Varying a nanobody against a protein adenylyltransferase

An aspartate on a strand of this protein adenylyltransferase places a negative charge beside a helix rich in leucine and valine. Together with nearby loops, these form the site addressed by a nanobody binder. All structures here are computed models, and the outcomes are predictions drawn from them, not measurements.

The target sequence is: MSLYADVLEKRDDILRIAAGHGARTVRLFGSVVRGEETPESDIDLLVEFEPGRNLLDHVALVQDLENLLGRTVDVVTEGGLHWYIRDRIHREAVPL

The starting nanobody is: EVQLLESGGGEVQPGGSLRLSCAASGFDFDVILLSWYRQAPGKQREWVSVIFSDGSTFYAESVKGRFTISRDNAKNTLYLQMSSLRAEDTAVYYCAKIYWSPVGGVISLRFYWGQGTLVTVKP

Here is the predicted structure of the unmutated complex.
């Protein structure tokens, strides 16, 4: 079973945890959506936090998702994308 | 090489106090936050406290008023002063460095964990 299928199986839990920390859009990107993942691949999520959320919300979201998914989860915001790759990431990203 | 070495754990009676230390070496400019986490047997690791570089501190609700985080930058040491300890505080306590990791044009948060120190609050 692909890592992408594993993520989709937990979709509702991921979205619930994200909403609990004020992340209102959650999109999957990276090697998992490109079908290039390995058993050691991270899960890459692009999120948008509600206004007023801070670094503690971001940290807590990463920790909770890693607990849920059992592997490293990169929770990234728009500001965390280098300008050179931004368009590519937006083209490949898939809403959960 | 960055290392985090926790110490100060042990057995204590309910209501007692302990002071945990976390010695950091290999000073790292990527450090955003220094933090304590804990993991009770059979449970997931949970956040306890964090201190920012500007000295601001924050605590999980379950430990507010009982635990105090501090740091000594001259010694590169993080502390957790625990008081009014309860049975539910029994856990392995971990020191953590939380930092931004830039890989492939993506900046994400990463954790570097110490080995942990056991705190046991007797019934």

Numbering runs sequentially along each chain, not by an antibody scheme. In the binder's CDR3 loop, Ser108 and Arg110 meet that aspartate, target Asp74, while Trp100, Leu109 and Phe111 lie against the helix. Every mutation is in the binder, and each variant is compared with the parent sequence, the best design so far.

The first variant changes Phe52 to Leu, Ile107 to Leu and Arg110 to His, and scores below the parent sequence. It has no reliable pose. Histidine, shorter and mostly neutral, probably cannot replace the arginine's salt bridges to target Asp42 and Asp74, and CDR2 also loses a ring that rests on target Leu56.

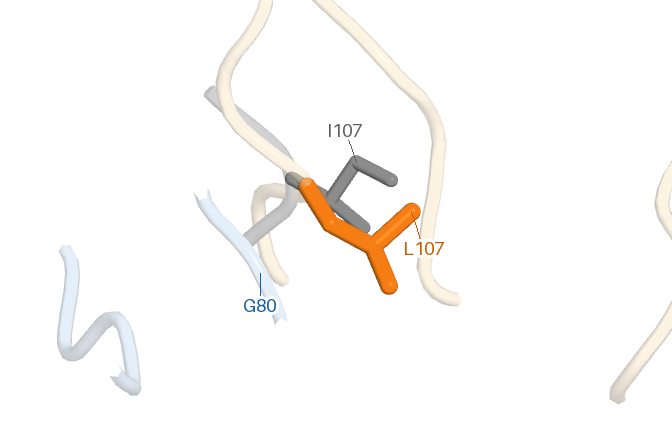
Ile107 to Leu beside target Gly80, with the old side chain gray, the new one orange and the target blue. Throughout, dashed lines are the polar contacts of just the one model drawn; only those that persist from model to model count as bonds in the text.

Changing Trp100 to Ser, Ser108 to Gly, Arg110 to Ser and Phe111 to Asn also scores below the parent sequence. Its placement is uncertain, but it removes two aromatic groups from the target helix and both side chains that bond to target Asp74.

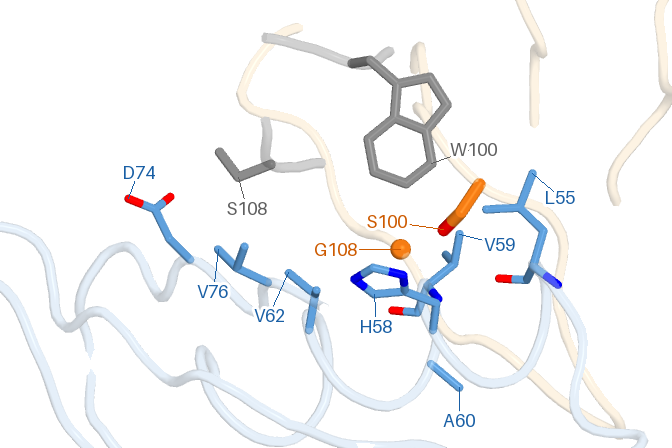
Trp100 to Ser and Ser108 to Gly, overlaid on the parent pose, near target Leu55, His58 and Asp74.

With Ser56 to Arg and Ile107 to Thr, the design scores above the parent sequence and replaces it. Position 56 in CDR2 makes no lasting contact before or after. Thr107 keeps the backbone hydrogen bond to target Gly80 and adds packing there, while framework Trp113 gains contact with target Gln63. This closer fit may help, though neither mutation is tested alone.

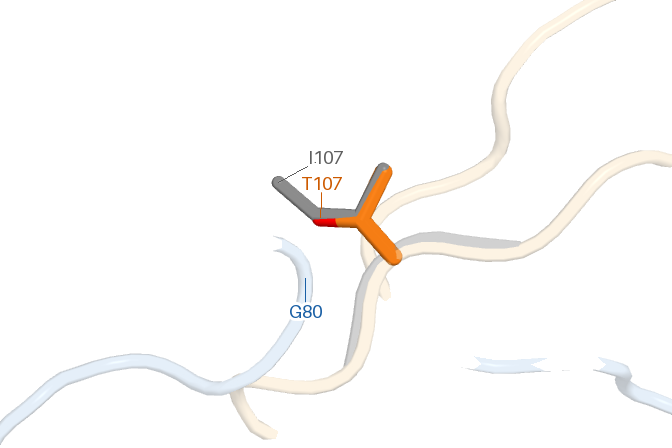
Ile107 to Thr beside target Gly80.

Leu33 to Phe, Phe52 to Tyr, Val106 to Leu and Ser108 to Arg together score about level with the parent sequence, which is retained. Arg108 exchanges a hydrogen bond to target Asp74 for salt bridges to target Asp42 and Asp74, and Leu106 reaches target Ile85 instead of Val76. Binder Leu109 loses target Leu55, so gains and losses may cancel.

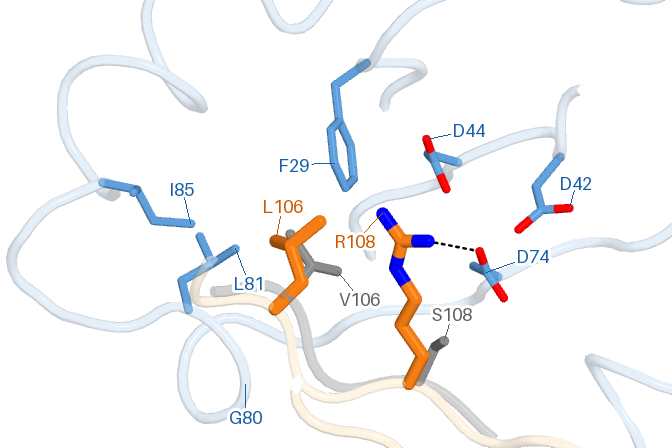
Val106 to Leu and Ser108 to Arg among target Phe29, Asp42, Asp74 and Ile85.

A variant with Trp100 to Arg, Val106 to Phe and Phe111 to Ile scores far below the parent sequence. No dependable pose emerges. A charge replaces the ring covering target Leu55 and His58, and phenylalanine may be too large where valine fits against target Phe29 and Val76.

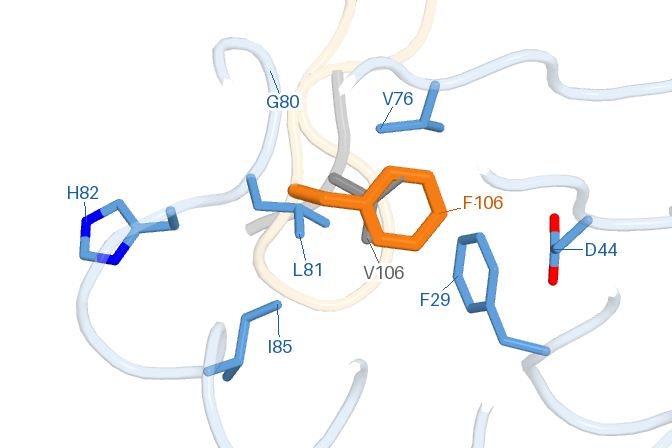
Val106 to Phe near target Phe29, Val76 and Ile85.

Combining Ile32 to Pro with Val106 to Phe and Phe111 to Ile likewise scores far below the parent sequence, again without a clear pose. Suspicion falls on the repeated pair, although proline could also distort CDR1, where Ile32 grazes target Leu55.

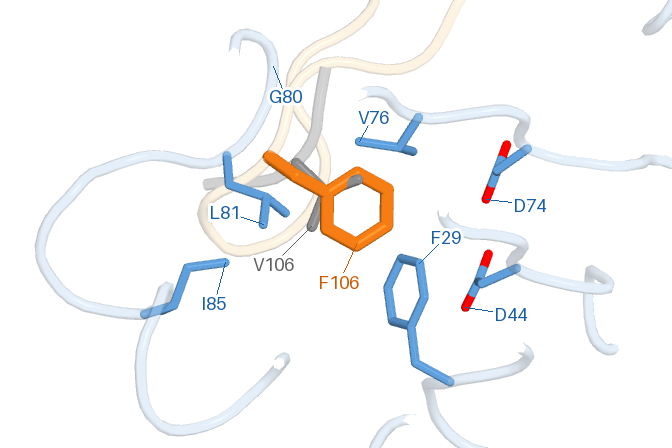
Val106 to Phe near target Phe29, Val76 and Leu81.

Ile32 to Leu with Ser108 to Tyr scores far below the parent sequence. The model cannot place this binder with confidence. The first change is conservative, so a likelier cause is a bulky ring where a small hydroxyl bonds to target Asp74.

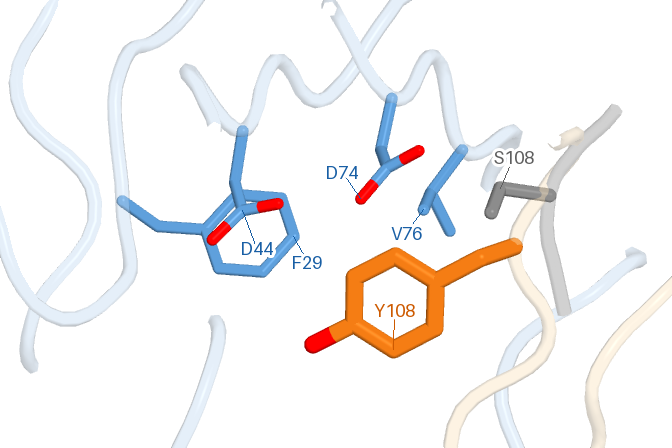
Ser108 to Tyr beside target Phe29, Asp44, Asp74 and Val76.

The next variant carries Leu33 to Met, Thr107 to Ser and Ser108 to Arg, and scores above the parent sequence, so all three are carried forward. Flexible Met33 in CDR1 keeps target Leu55 and also reaches target Val59. Ser107 preserves the contacts with target Gly80, and Arg108 forms salt bridges with target Asp44 and Asp74. Either the broader packing or the charge pairing could account for the gain.

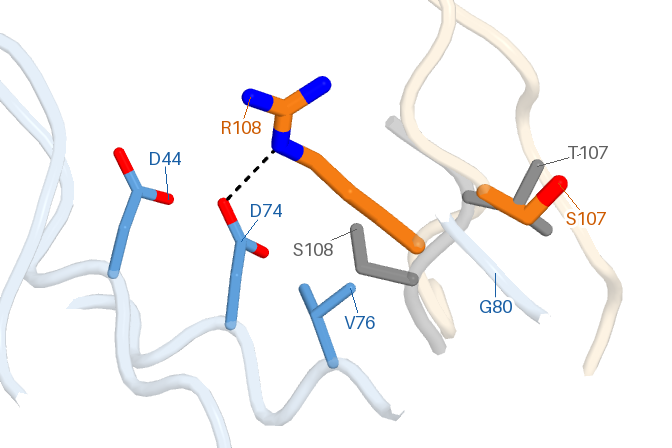
Ser108 to Arg and Thr107 to Ser with target Asp44, Asp74 and Gly80.

Gly104 to Glu, Arg108 to Asp and Phe111 to Tyr give a design that scores far below the parent sequence. Its pose is unresolved. Asp108 would face the target aspartates that paired with arginine, making repulsion plausible, and Tyr111 brings a hydroxyl toward a largely nonpolar patch.

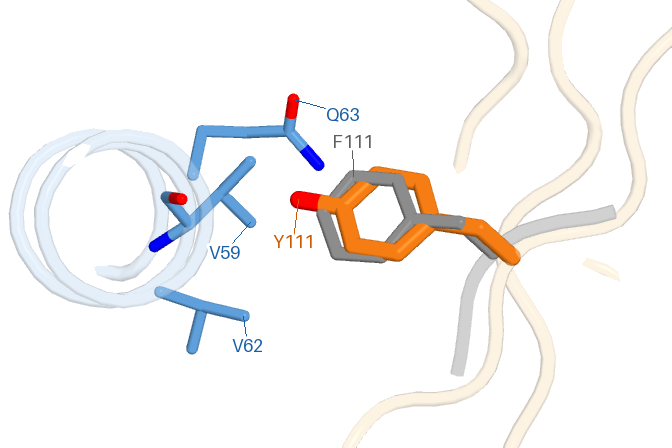
Phe111 to Tyr, overlaid on the parent pose, with target Val59, Val62 and Gln63.

Changing Pro102 to Thr, Gly104 to Asp, Ser107 to Thr and Arg108 to Ser scores above the parent sequence, and this variant takes its place. Ser108 returns to hydrogen bonding with target Asp74, binder Val106 regains target Phe29, and binder Arg110 settles against target Thr72. Thr102 has no stable contact and Asp104 only brushes target Ile85, so the contacts do not clearly explain the gain. Evidently a salt bridge from position 108 is optional.

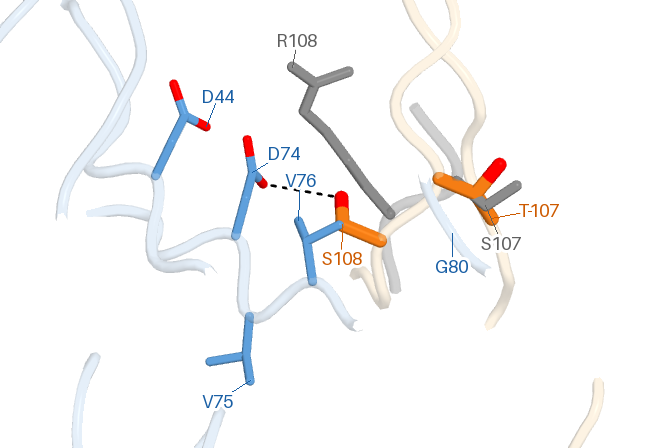
Arg108 to Ser and Ser107 to Thr with target Asp44, Asp74 and Gly80.

Phe52 to Trp paired with Gly105 to Ser scores below the parent sequence. Trp52 still covers target Leu55 and Leu56. Ser105 retains the backbone hydrogen bond to target His82 and adds packing against it and target Ile85. The added contact does not explain the decline; perhaps the loop prefers glycine's backbone freedom.

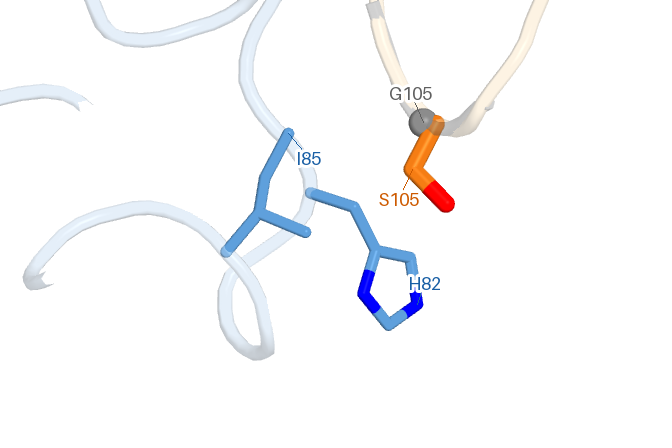
Gly105 to Ser beside target His82 and Ile85.

With Phe52 to Tyr, Asp104 to Glu and Gly105 to Thr, the design scores far below the parent sequence. Tyr52 loses target Leu55 and scarcely reaches target Leu56, while Glu104 stays peripheral. Branched Thr105 presses on target His82 and Ile85 and may shift the loop, since binder Val106 loses target Phe29. Tyr52 appeared earlier in a level variant, so it need not be harmful by itself.

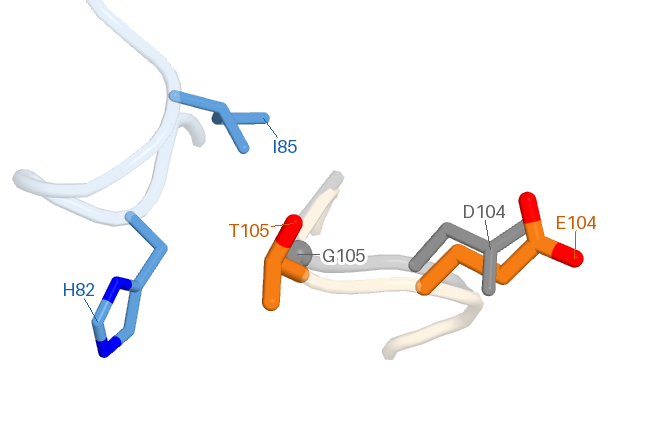
Gly105 to Thr and Asp104 to Glu beside target His82 and Ile85.

Phe52 to Asp, Leu109 to Thr and Phe111 to Leu together score far below the parent sequence. No trustworthy pose results. All three original side chains cover the target helix between Leu55 and Val62, and smaller or polar replacements probably bury it less well.

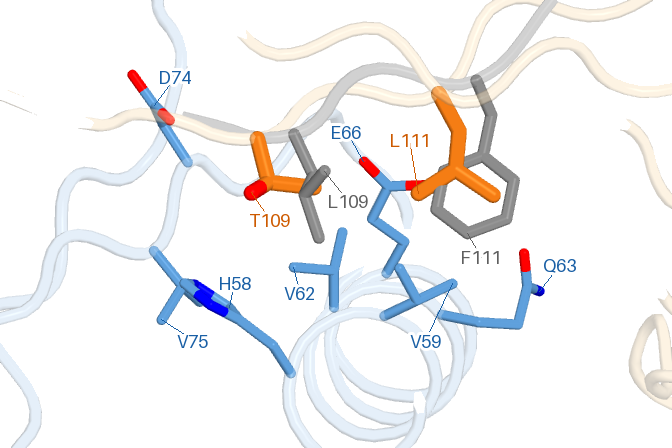
Leu109 to Thr and Phe111 to Leu against target His58, Val59 and Val62.

A variant bearing Phe58 to Pro, Gly105 to Asn, Ser108 to Lys and Phe111 to Thr scores below the parent sequence. Lys108 forms a salt bridge with target Asp74, and Asn105 lies against target His82 and Ile85. However, Pro58 in CDR2 nearly loses target Leu56, and Thr111 leaves target Val59 and Val62. The lost hydrophobic packing appears to outweigh the additions.

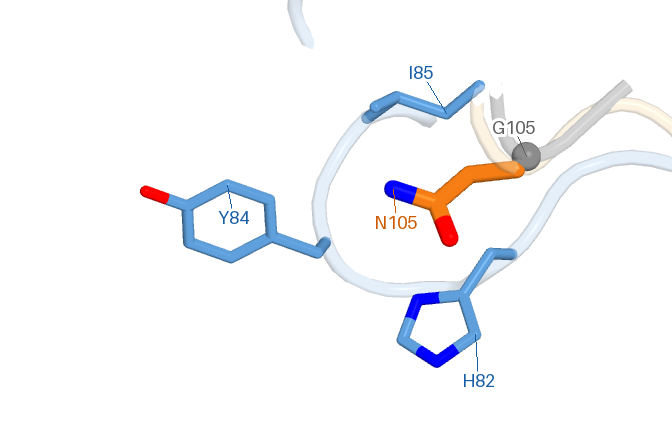
Gly105 to Asn near target His82, Tyr84 and Ile85.

The combination of Phe52 to Val, Thr107 to Tyr and Phe111 to Ile scores far below the parent sequence. Tyr107 maintains the contacts with target Gly80, but Val52 no longer holds target Leu55 and Leu56. Ile111 touches target Val62 and Gln63 and gives up target Val59. Poorer coverage of the helix is a likely cause.

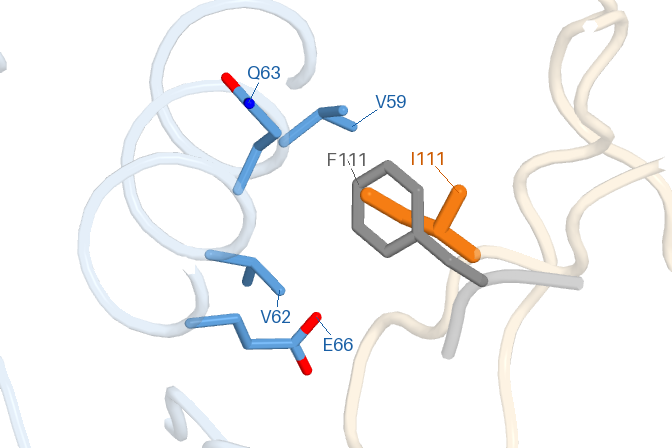
Phe111 to Ile against target Val59, Val62, Gln63 and Glu66.

Thr107 to Ile with Phe111 to Ile also scores far below the parent sequence. Ile107 keeps both the bond and the packing at target Gly80, whereas Ile111 again trades target Val59 for Gln63. This suggests that isoleucine cannot stand in for the broad aromatic ring, although the loss of threonine may contribute.

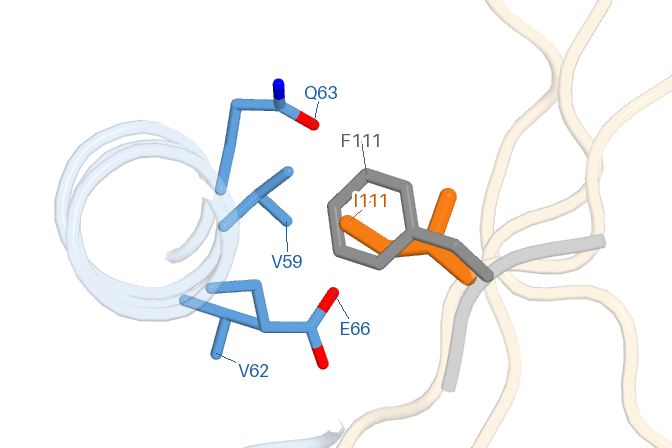
Phe111 to Ile beside target Val59, Val62, Gln63 and Glu66.

The best design overall is the variant that introduced Thr102 and Asp104. It also differs from the start by Met33, Arg56 and Thr107. It scores far above the starting nanobody, and its interface is predicted with moderate confidence.

Its sequence is: EVQLLESGGGEVQPGGSLRLSCAASGFDFDVIMLSWYRQAPGKQREWVSVIFSDGRTFYAESVKGRFTISRDNAKNTLYLQMSSLRAEDTAVYYCAKIYWSTVDGVTSLRFYWGQGTLVTVKP

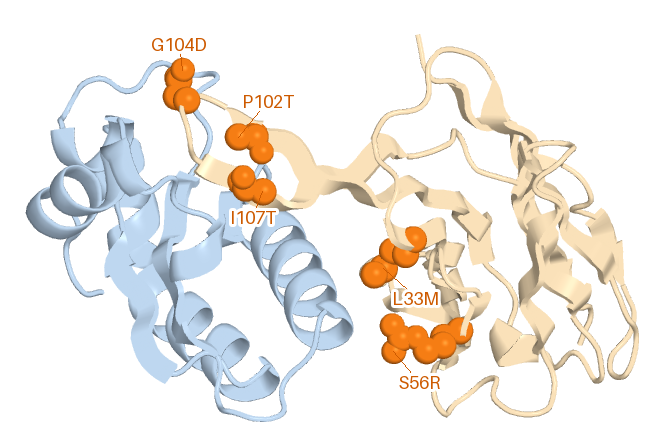
The final complex, with the target pale blue, the binder pale orange and side chains that differ from the start as orange spheres.

The predictions favor broad hydrophobic coverage of target Leu55, Leu56, Val59 and Val62, supplied by binder Met33, Phe52, Phe58, Trp100, Leu109 and Phe111. Every variant that replaces Phe111 scores below its parent, though always alongside other mutations. At the target's acidic patch, they favor binder Arg110, with serine or arginine at position 108. Along target Gly80 and His82, they favor backbone hydrogen bonds from a small hydroxyl-bearing residue at binder position 107 and glycine at 105, with a modest aliphatic side chain at 106 against target Phe29.

Since mutations come in groups, the cautions are inferences. The predictions disfavor aromatic rings at binder positions 106 and 108, a negative charge at 108, added side chains at 105, and smaller or polar replacements for the residues covering the target helix.